Student: A proline sits beside a tryptophan in a loop of the bacterial toxin HicA, our target. How does this nanobody meet it?

Target: MKEITEDIAMLQQRIASIKFNELVRICDRWFGNPRINGGSHRVYAMPWPGDPRVNIQQGRGNTAKAYQVKQVIDALSRLEGQHGSA

Starting nanobody: QVQLVESGGGLVQAGGSLRLSCVVSGSISSKYNAGWYRQAPGKQRELVAAIMKMGVAYYVDSVKGRFTISKDNAKKTVYLQMNSLKPEDTADYFCNLRLRGGDERRVWGQGTQVTVSS

The predicted pose of the binder on its target:
Amino acid sequence: MKEITEDIAMLQQRIASIKFNELVRICDRWFGNPRINGGSHRVYAMPWPGDPRVNIQQGRGNTAKAYQVKQVIDALSRLEGQHGSA
Amino acid sequence: QVQLVESGGGLVQAGGSLRLSCVVSGSISSKYNAGWYRQAPGKQRELVAAIMKMGVAYYVDSVKGRFTISKDNAKKTVYLQMNSLKPEDTADYFCNLRLRGGDERRVWGQGTQVTVSS
């Protein structure tokens, strides 16, 4: 569980700078395997209905879109808040 | 192909406990997300608890503190421990695996009935 907290903190510091492949690795780790649409578009299933949703797409080059990074942060934070200490 | 078999349902008095099991059979080479859902008569199937492939659990508010989801990869089994059961928990309980995003990748079991009497 420290890993999810560390990933959240890293994403928060790097909303504008994280590369797409880095964001994919974090999403795959915590949300499971995506459905891949049209090349780079990845759709991740959340356990809850509705928002936050996690869909990510590669921007120019290997860039990530800031609003999608924020969506990932929101989803990870929701998972972290529900986990509780083991 | 992957198949799920739920068990452990039954009749129990309010305040009691049950442990549901979801045994996963078939060839499966990747980690998956799993969840327990329930459906009462005349109602839509609703999420109860989920466990993500890395082991992080998520619970709906109505069961937090009373239900615990867990996973034993060696036994290919997903569990739902239900404590402090209430009549409102009466439903058919379904296990679900999500192999990847999107609904077309869901795998469901047949369900197991839980009845909580007052």

Tutor: Numbering sequentially along each chain, binder Leu47, Ala50, Met52 and Tyr58 surround that proline, target Pro47. CDR3 runs past target Asn33 and Arg35. All structures and outcomes here are computed predictions, with no binding measured. Each round edits the best binder so far, the template.

Student: Does A57I strengthen or weaken the complex?

Tutor: It is predicted to weaken it. Binder Ala57, in CDR2, only grazes target Gln82 and His83, and isoleucine leaves no reliable pose. Those light contacts don't explain why.

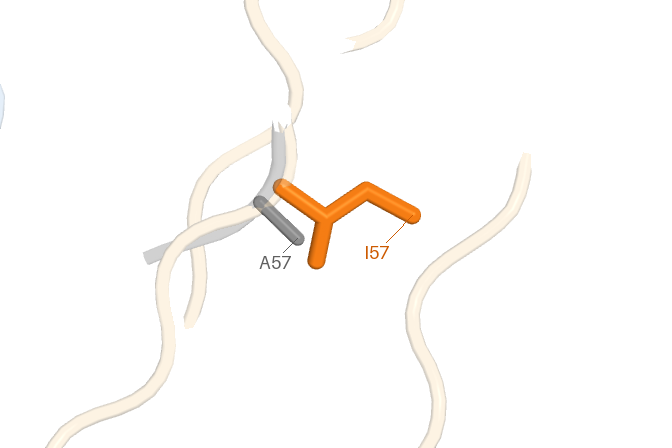
A57I, with no target residue near enough to draw; close-ups show old side chains gray, new ones orange and target residues blue. The close-ups each come from a single predicted structure, whose polar contacts are dashed; the discussion ignores those that don't recur across predictions.

Student: My colleague thinks Y58L binds more poorly. Is that true?

Tutor: No, predicted binding is stronger. This CDR2 tyrosine touches target Pro47, Trp48, Arg78 and Gln82, hydrogen-bonding to Arg78. Leucine gives up that bond and nestles against Pro47, Leu79 and Gln82. Binder Tyr37 and Ala57 gain hydrogen bonds to the backbone of target Pro47 and Gly84, respectively, so a compact hydrophobic side chain may let the surfaces settle together. Y58L enters the template.

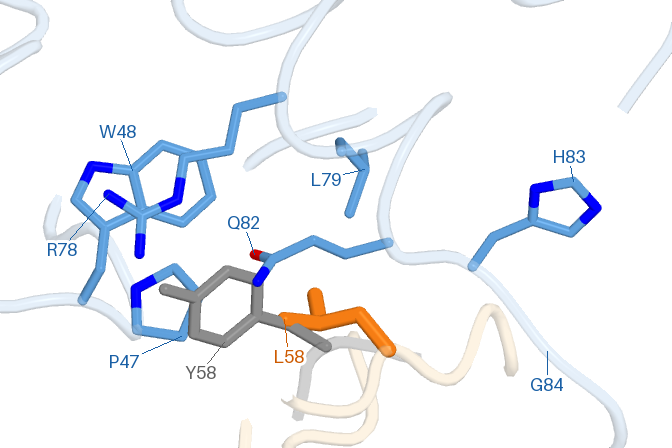
Y58L with target Pro47, Trp48, Arg78, Leu79 and Gln82.

Student: I need something at least as good as the template. Does R98K clear that bar?

Tutor: No, it is predicted to fall far short. Binder Arg98, in CDR3, rests against target Pro47. Lysine keeps the charge, yet yields no dependable pose in this template.

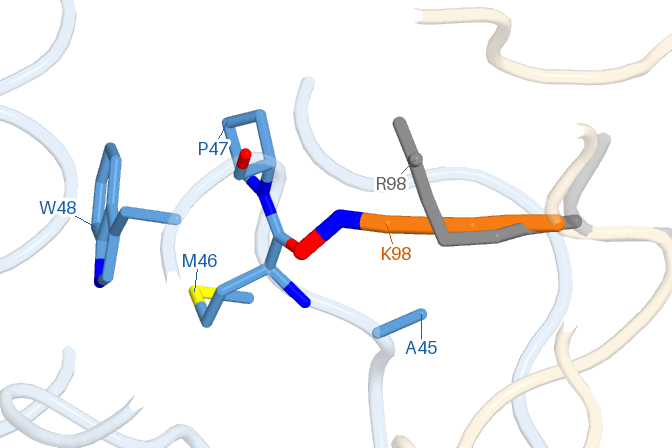
R98K with target Ala45, Met46, Pro47 and Trp48.

Student: Should R98K+R105D be avoided?

Tutor: Yes, predicted binding drops sharply. Binder Arg105, also in CDR3, has no lasting target contact, and placing aspartate there fails to restore a pose to the Lys98 variant.

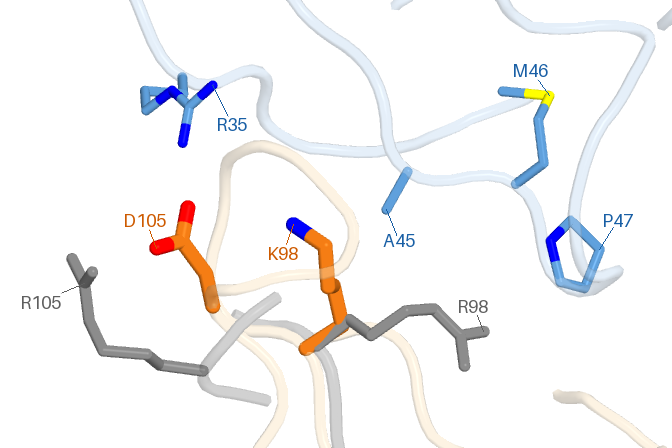
R98K+R105D with target Arg35, Ala45 and Pro47.

Student: Does R105D alone retain less affinity?

Tutor: Yes, less is predicted. Aspartate forms a salt bridge with target Arg35, which binder Glu104 now also leans on, but binder Val56 loses target Trp30. An added charge pair need not improve the whole interface.

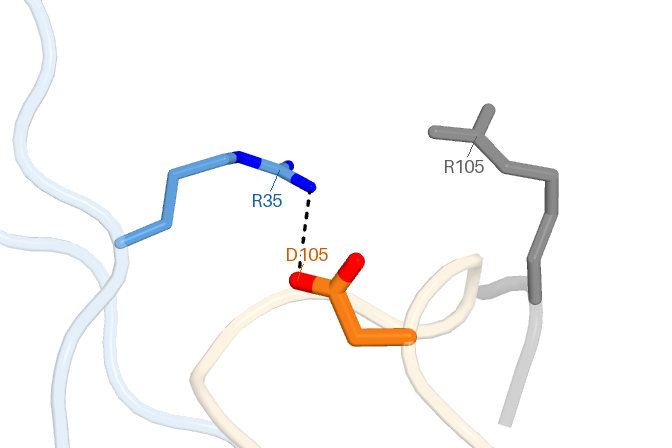
R105D with target Arg35, the old binder laid onto the new pose.

Student: Would I regret ordering R98K+R106Q?

Tutor: No, modelled binding improves. Position 98 shifts from target Pro47 to Ala45, and CDR3 position 106 loses its hydrogen bond to the backbone of target Met46. Binder Met52 gains target Pro47, and Leu58 gains target Trp48. Since R98K fails alone, lysine seems to need the change at 106, perhaps because replacing both arginines eases crowding by this loop. Both edits carry forward.

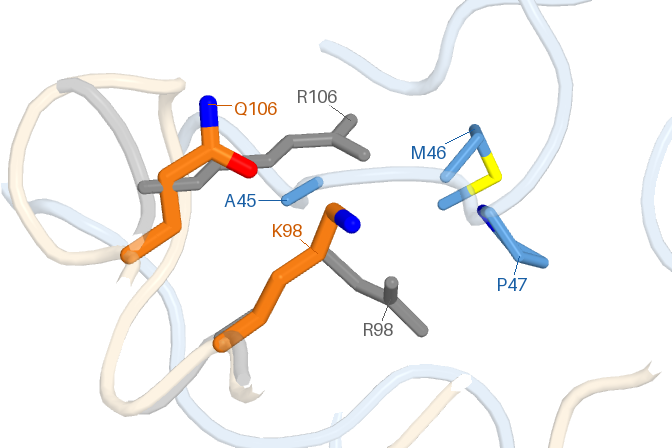
R98K+R106Q with target Ala45, Met46 and Pro47.

Student: Does G101K+G102K strengthen or weaken the complex?

Tutor: It weakens it greatly in the prediction. In CDR3, Gly101 makes a backbone hydrogen bond with target Asn33, while Gly102 skims target Arg35 and Val43 through Ala45. The lysines leave no credible pose, possibly because this turn needs glycine's flexibility.

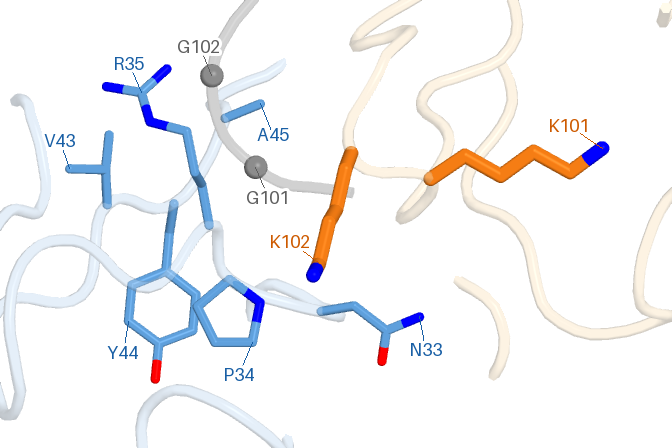
G101K+G102K laid onto the earlier pose, with target Asn33, Arg35 and Val43.

Student: Is my colleague right that V56N binds more poorly?

Tutor: Yes, far more poorly, by prediction. Binder Val56, in CDR2, sits against target Met1, Trp30 and Leu79. Asparagine gives no settled pose, probably because these greasy neighbours offer its amide little to bond with.

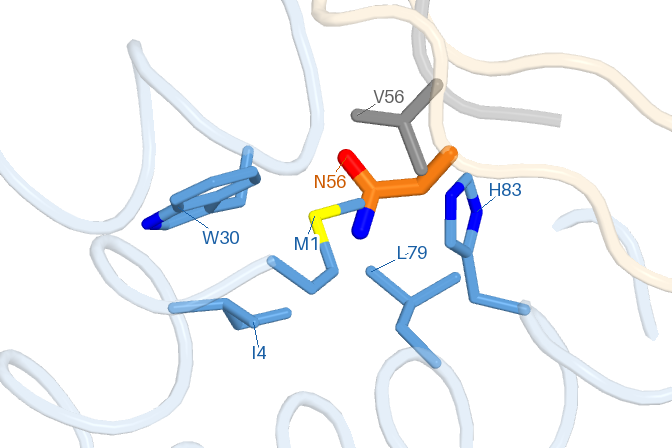
V56N with target Met1, Trp30 and Leu79.

Student: Does L58Q+R100V at least match the template?

Tutor: No, it is expected to fall well below. Binder Leu58 covers target Pro47, Trp48, Leu79 and Gln82, and CDR3's Arg100 lies along target Asn33, Pro34 and Arg35. The variant has no trustworthy pose. Polar glutamine may suit that hydrophobic patch poorly, but either edit could be responsible.

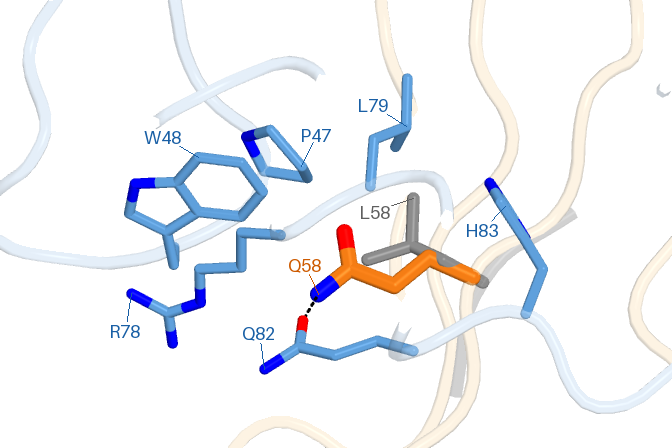
L58Q with target Pro47, Trp48, Leu79 and Gln82.

Student: Should I avoid Y59F?

Tutor: Yes, computed binding falls steeply. Binder Tyr59, in CDR2, lies on target Gly84 and Ser85 and hydrogen-bonds to Ser85's backbone. Phenylalanine keeps Gly84 and the main-chain bond to target Gln82, but loses Ser85, while binder Leu47 and Leu58 lose target Trp48. The missing hydroxyl appears to anchor the target's tail.

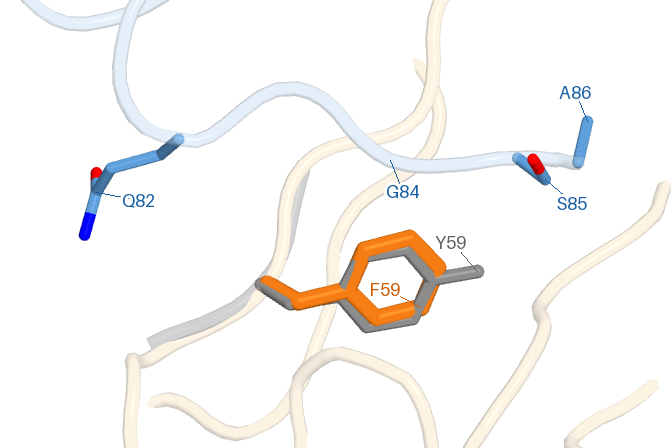
Y59F with target Gln82, Gly84 and Ser85.

Student: Does G101A+G102S retain less affinity?

Tutor: Much less, in the prediction. Even these small replacements leave no reliable pose beside target Asn33. That suggests a need for backbone freedom or a very close fit, though the two positions can't be separated.

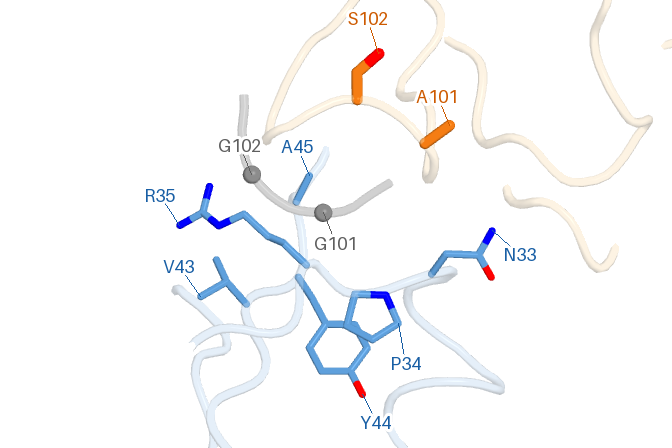
G101A+G102S laid onto the earlier pose, with target Asn33, Arg35 and Val43.

Student: Is R100N an order I'd regret?

Tutor: Probably, as predicted binding worsens. Asparagine only brushes target Asn33, Pro34 and Arg35, where arginine lies snugly, so length seems useful. Binder Val56 also loses target Leu79, and Leu58 loses target Trp48.

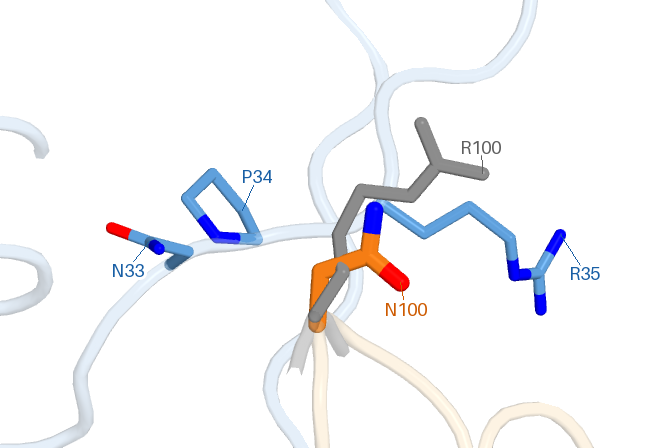
R100N with target Asn33, Pro34 and Arg35.

Student: Is the complex stronger or weaker with L58Y+K98R?

Tutor: It is predicted to be much weaker. Tyrosine regains its hydrogen bond to target Arg78, and arginine adds one to target Met46's backbone. But position 58 leaves target Leu79 and Gln82, and binder Tyr37 and Ala57 lose their bonds to the target backbone. This largely reverses the Y58L changes, although K98R may contribute.

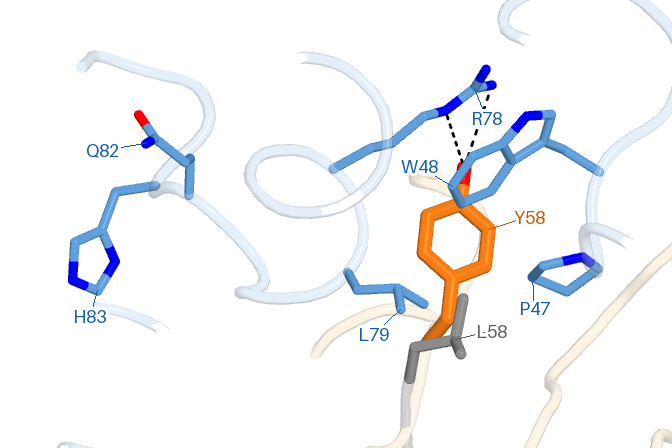
L58Y with target Pro47, Trp48, Arg78 and Leu79.

Student: My colleague expects L58Y+G102Y to bind more poorly. Do you agree?

Tutor: Yes, the predicted loss is large. Tyr58 again bonds to target Arg78, now losing Pro47 and Gln82, and Tyr102 finds no stable partner. Binder Ala57 and Tyr59 lose their main-chain bonds to target Gly84 and Gln82. Tyrosine at 58 may hold the tail away, but it isn't isolated here.

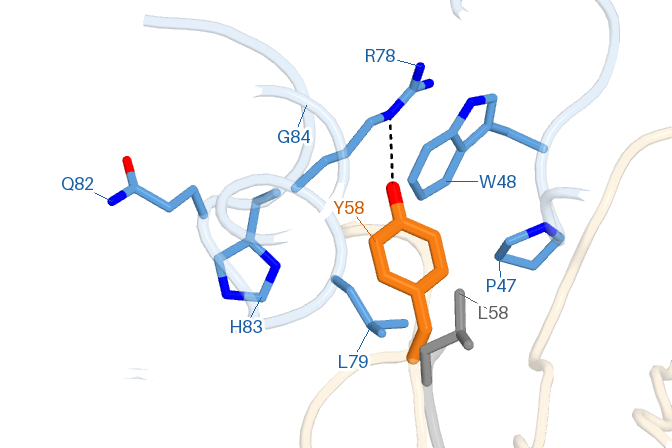
L58Y with target Trp48, Arg78, Leu79 and Gln82.

Student: Does R105D clear the bar on the current template?

Tutor: Yes, and it is predicted to surpass it. Arginine has no lasting contact and aspartate merely grazes target Arg35, so contacts don't explain the gain. Less positive charge near Arg35 might help, but the same edit hurts before R98K+R106Q, so any benefit depends on context. R105D joins the template.

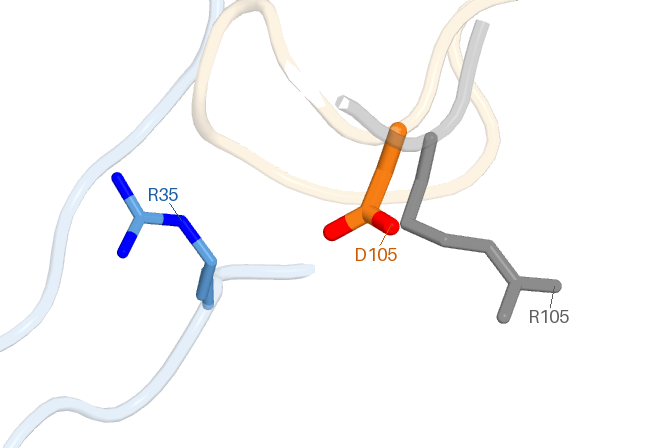
R105D with target Arg35.

Student: Is Y59W+D105H one to avoid?

Tutor: Yes, modelled binding drops heavily. Tryptophan touches target His83 and Gly84 but loses the Ser85 hydrogen bond, and binder Lys64 loses its bond to target Gly81. Histidine, like aspartate, hardly reaches target Arg35. This echoes Y59F, though losing the negative charge could also matter.

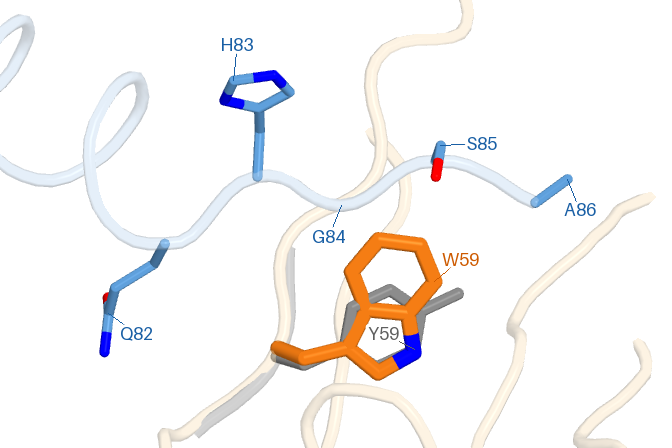
Y59W with target Gln82, His83, Gly84 and Ser85.

Student: Does G101R+D105E hold less affinity than the template?

Tutor: Far less is predicted, with no convincing pose. Glutamate preserves the charge near target Arg35, so I suspect the bulky arginine replacing the glycine bonded to target Asn33, without being able to single it out.

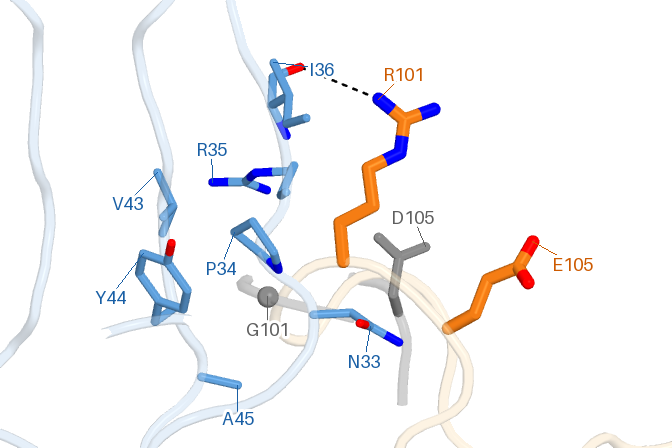
G101R+D105E with target Asn33, Arg35 and Val43.

Student: Would I regret Y59M+G101S?

Tutor: Probably, since predicted binding is much worse. Serine trades the bond with target Asn33 for bonds to the backbone of target Arg35 and Val43. Methionine loses target Ser85, and binder Leu58 loses target Pro47. The new bonds apparently don't compensate, and either edit may be to blame.

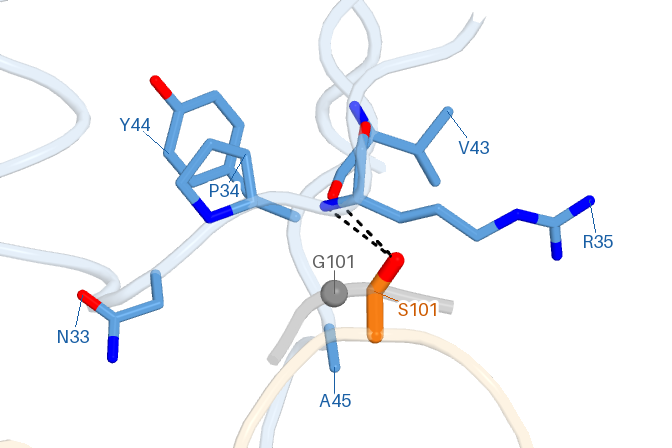
G101S with target Asn33, Arg35, Val43 and Tyr44.

Student: Which design comes out best?

Tutor: The one carrying Y58L+R98K+R105D+R106Q. It is predicted to bind far better than the start, with a confidently modelled interface.

Final nanobody: QVQLVESGGGLVQAGGSLRLSCVVSGSISSKYNAGWYRQAPGKQRELVAAIMKMGVALYVDSVKGRFTISKDNAKKTVYLQMNSLKPEDTADYFCNLKLRGGDEDQVWGQGTQVTVSS

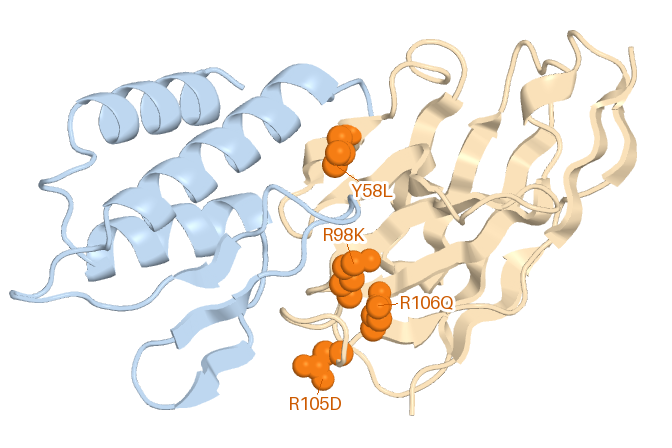
The final complex, with the target pale blue, the binder pale orange and side chains differing from the start as orange spheres.

Student: What does this target want from a binder?

Tutor: The predictions favor hydrophobic side chains on CDR2: leucine at 58 against target Pro47, Trp48 and Leu79, and valine at 56 against target Met1 and Leu79. They favor keeping Ala57 and Tyr59 along the target's tail, with the tyrosine hydroxyl bonding to Ser85.

In CDR3, they favor a long arginine at 100 and glycines at 101 and 102 beside target Asn33, although those glycines are only ever changed alongside another edit. Binder Glu104 keeps its salt bridge with target Arg35. Lys98 is favored together with Gln106, and Asp105 only once both are present.

They argue against asparagine at 56 or 100, isoleucine at 57, losing the hydroxyl at 59, and trading a close hydrophobic fit at 58 for a hydrogen bond.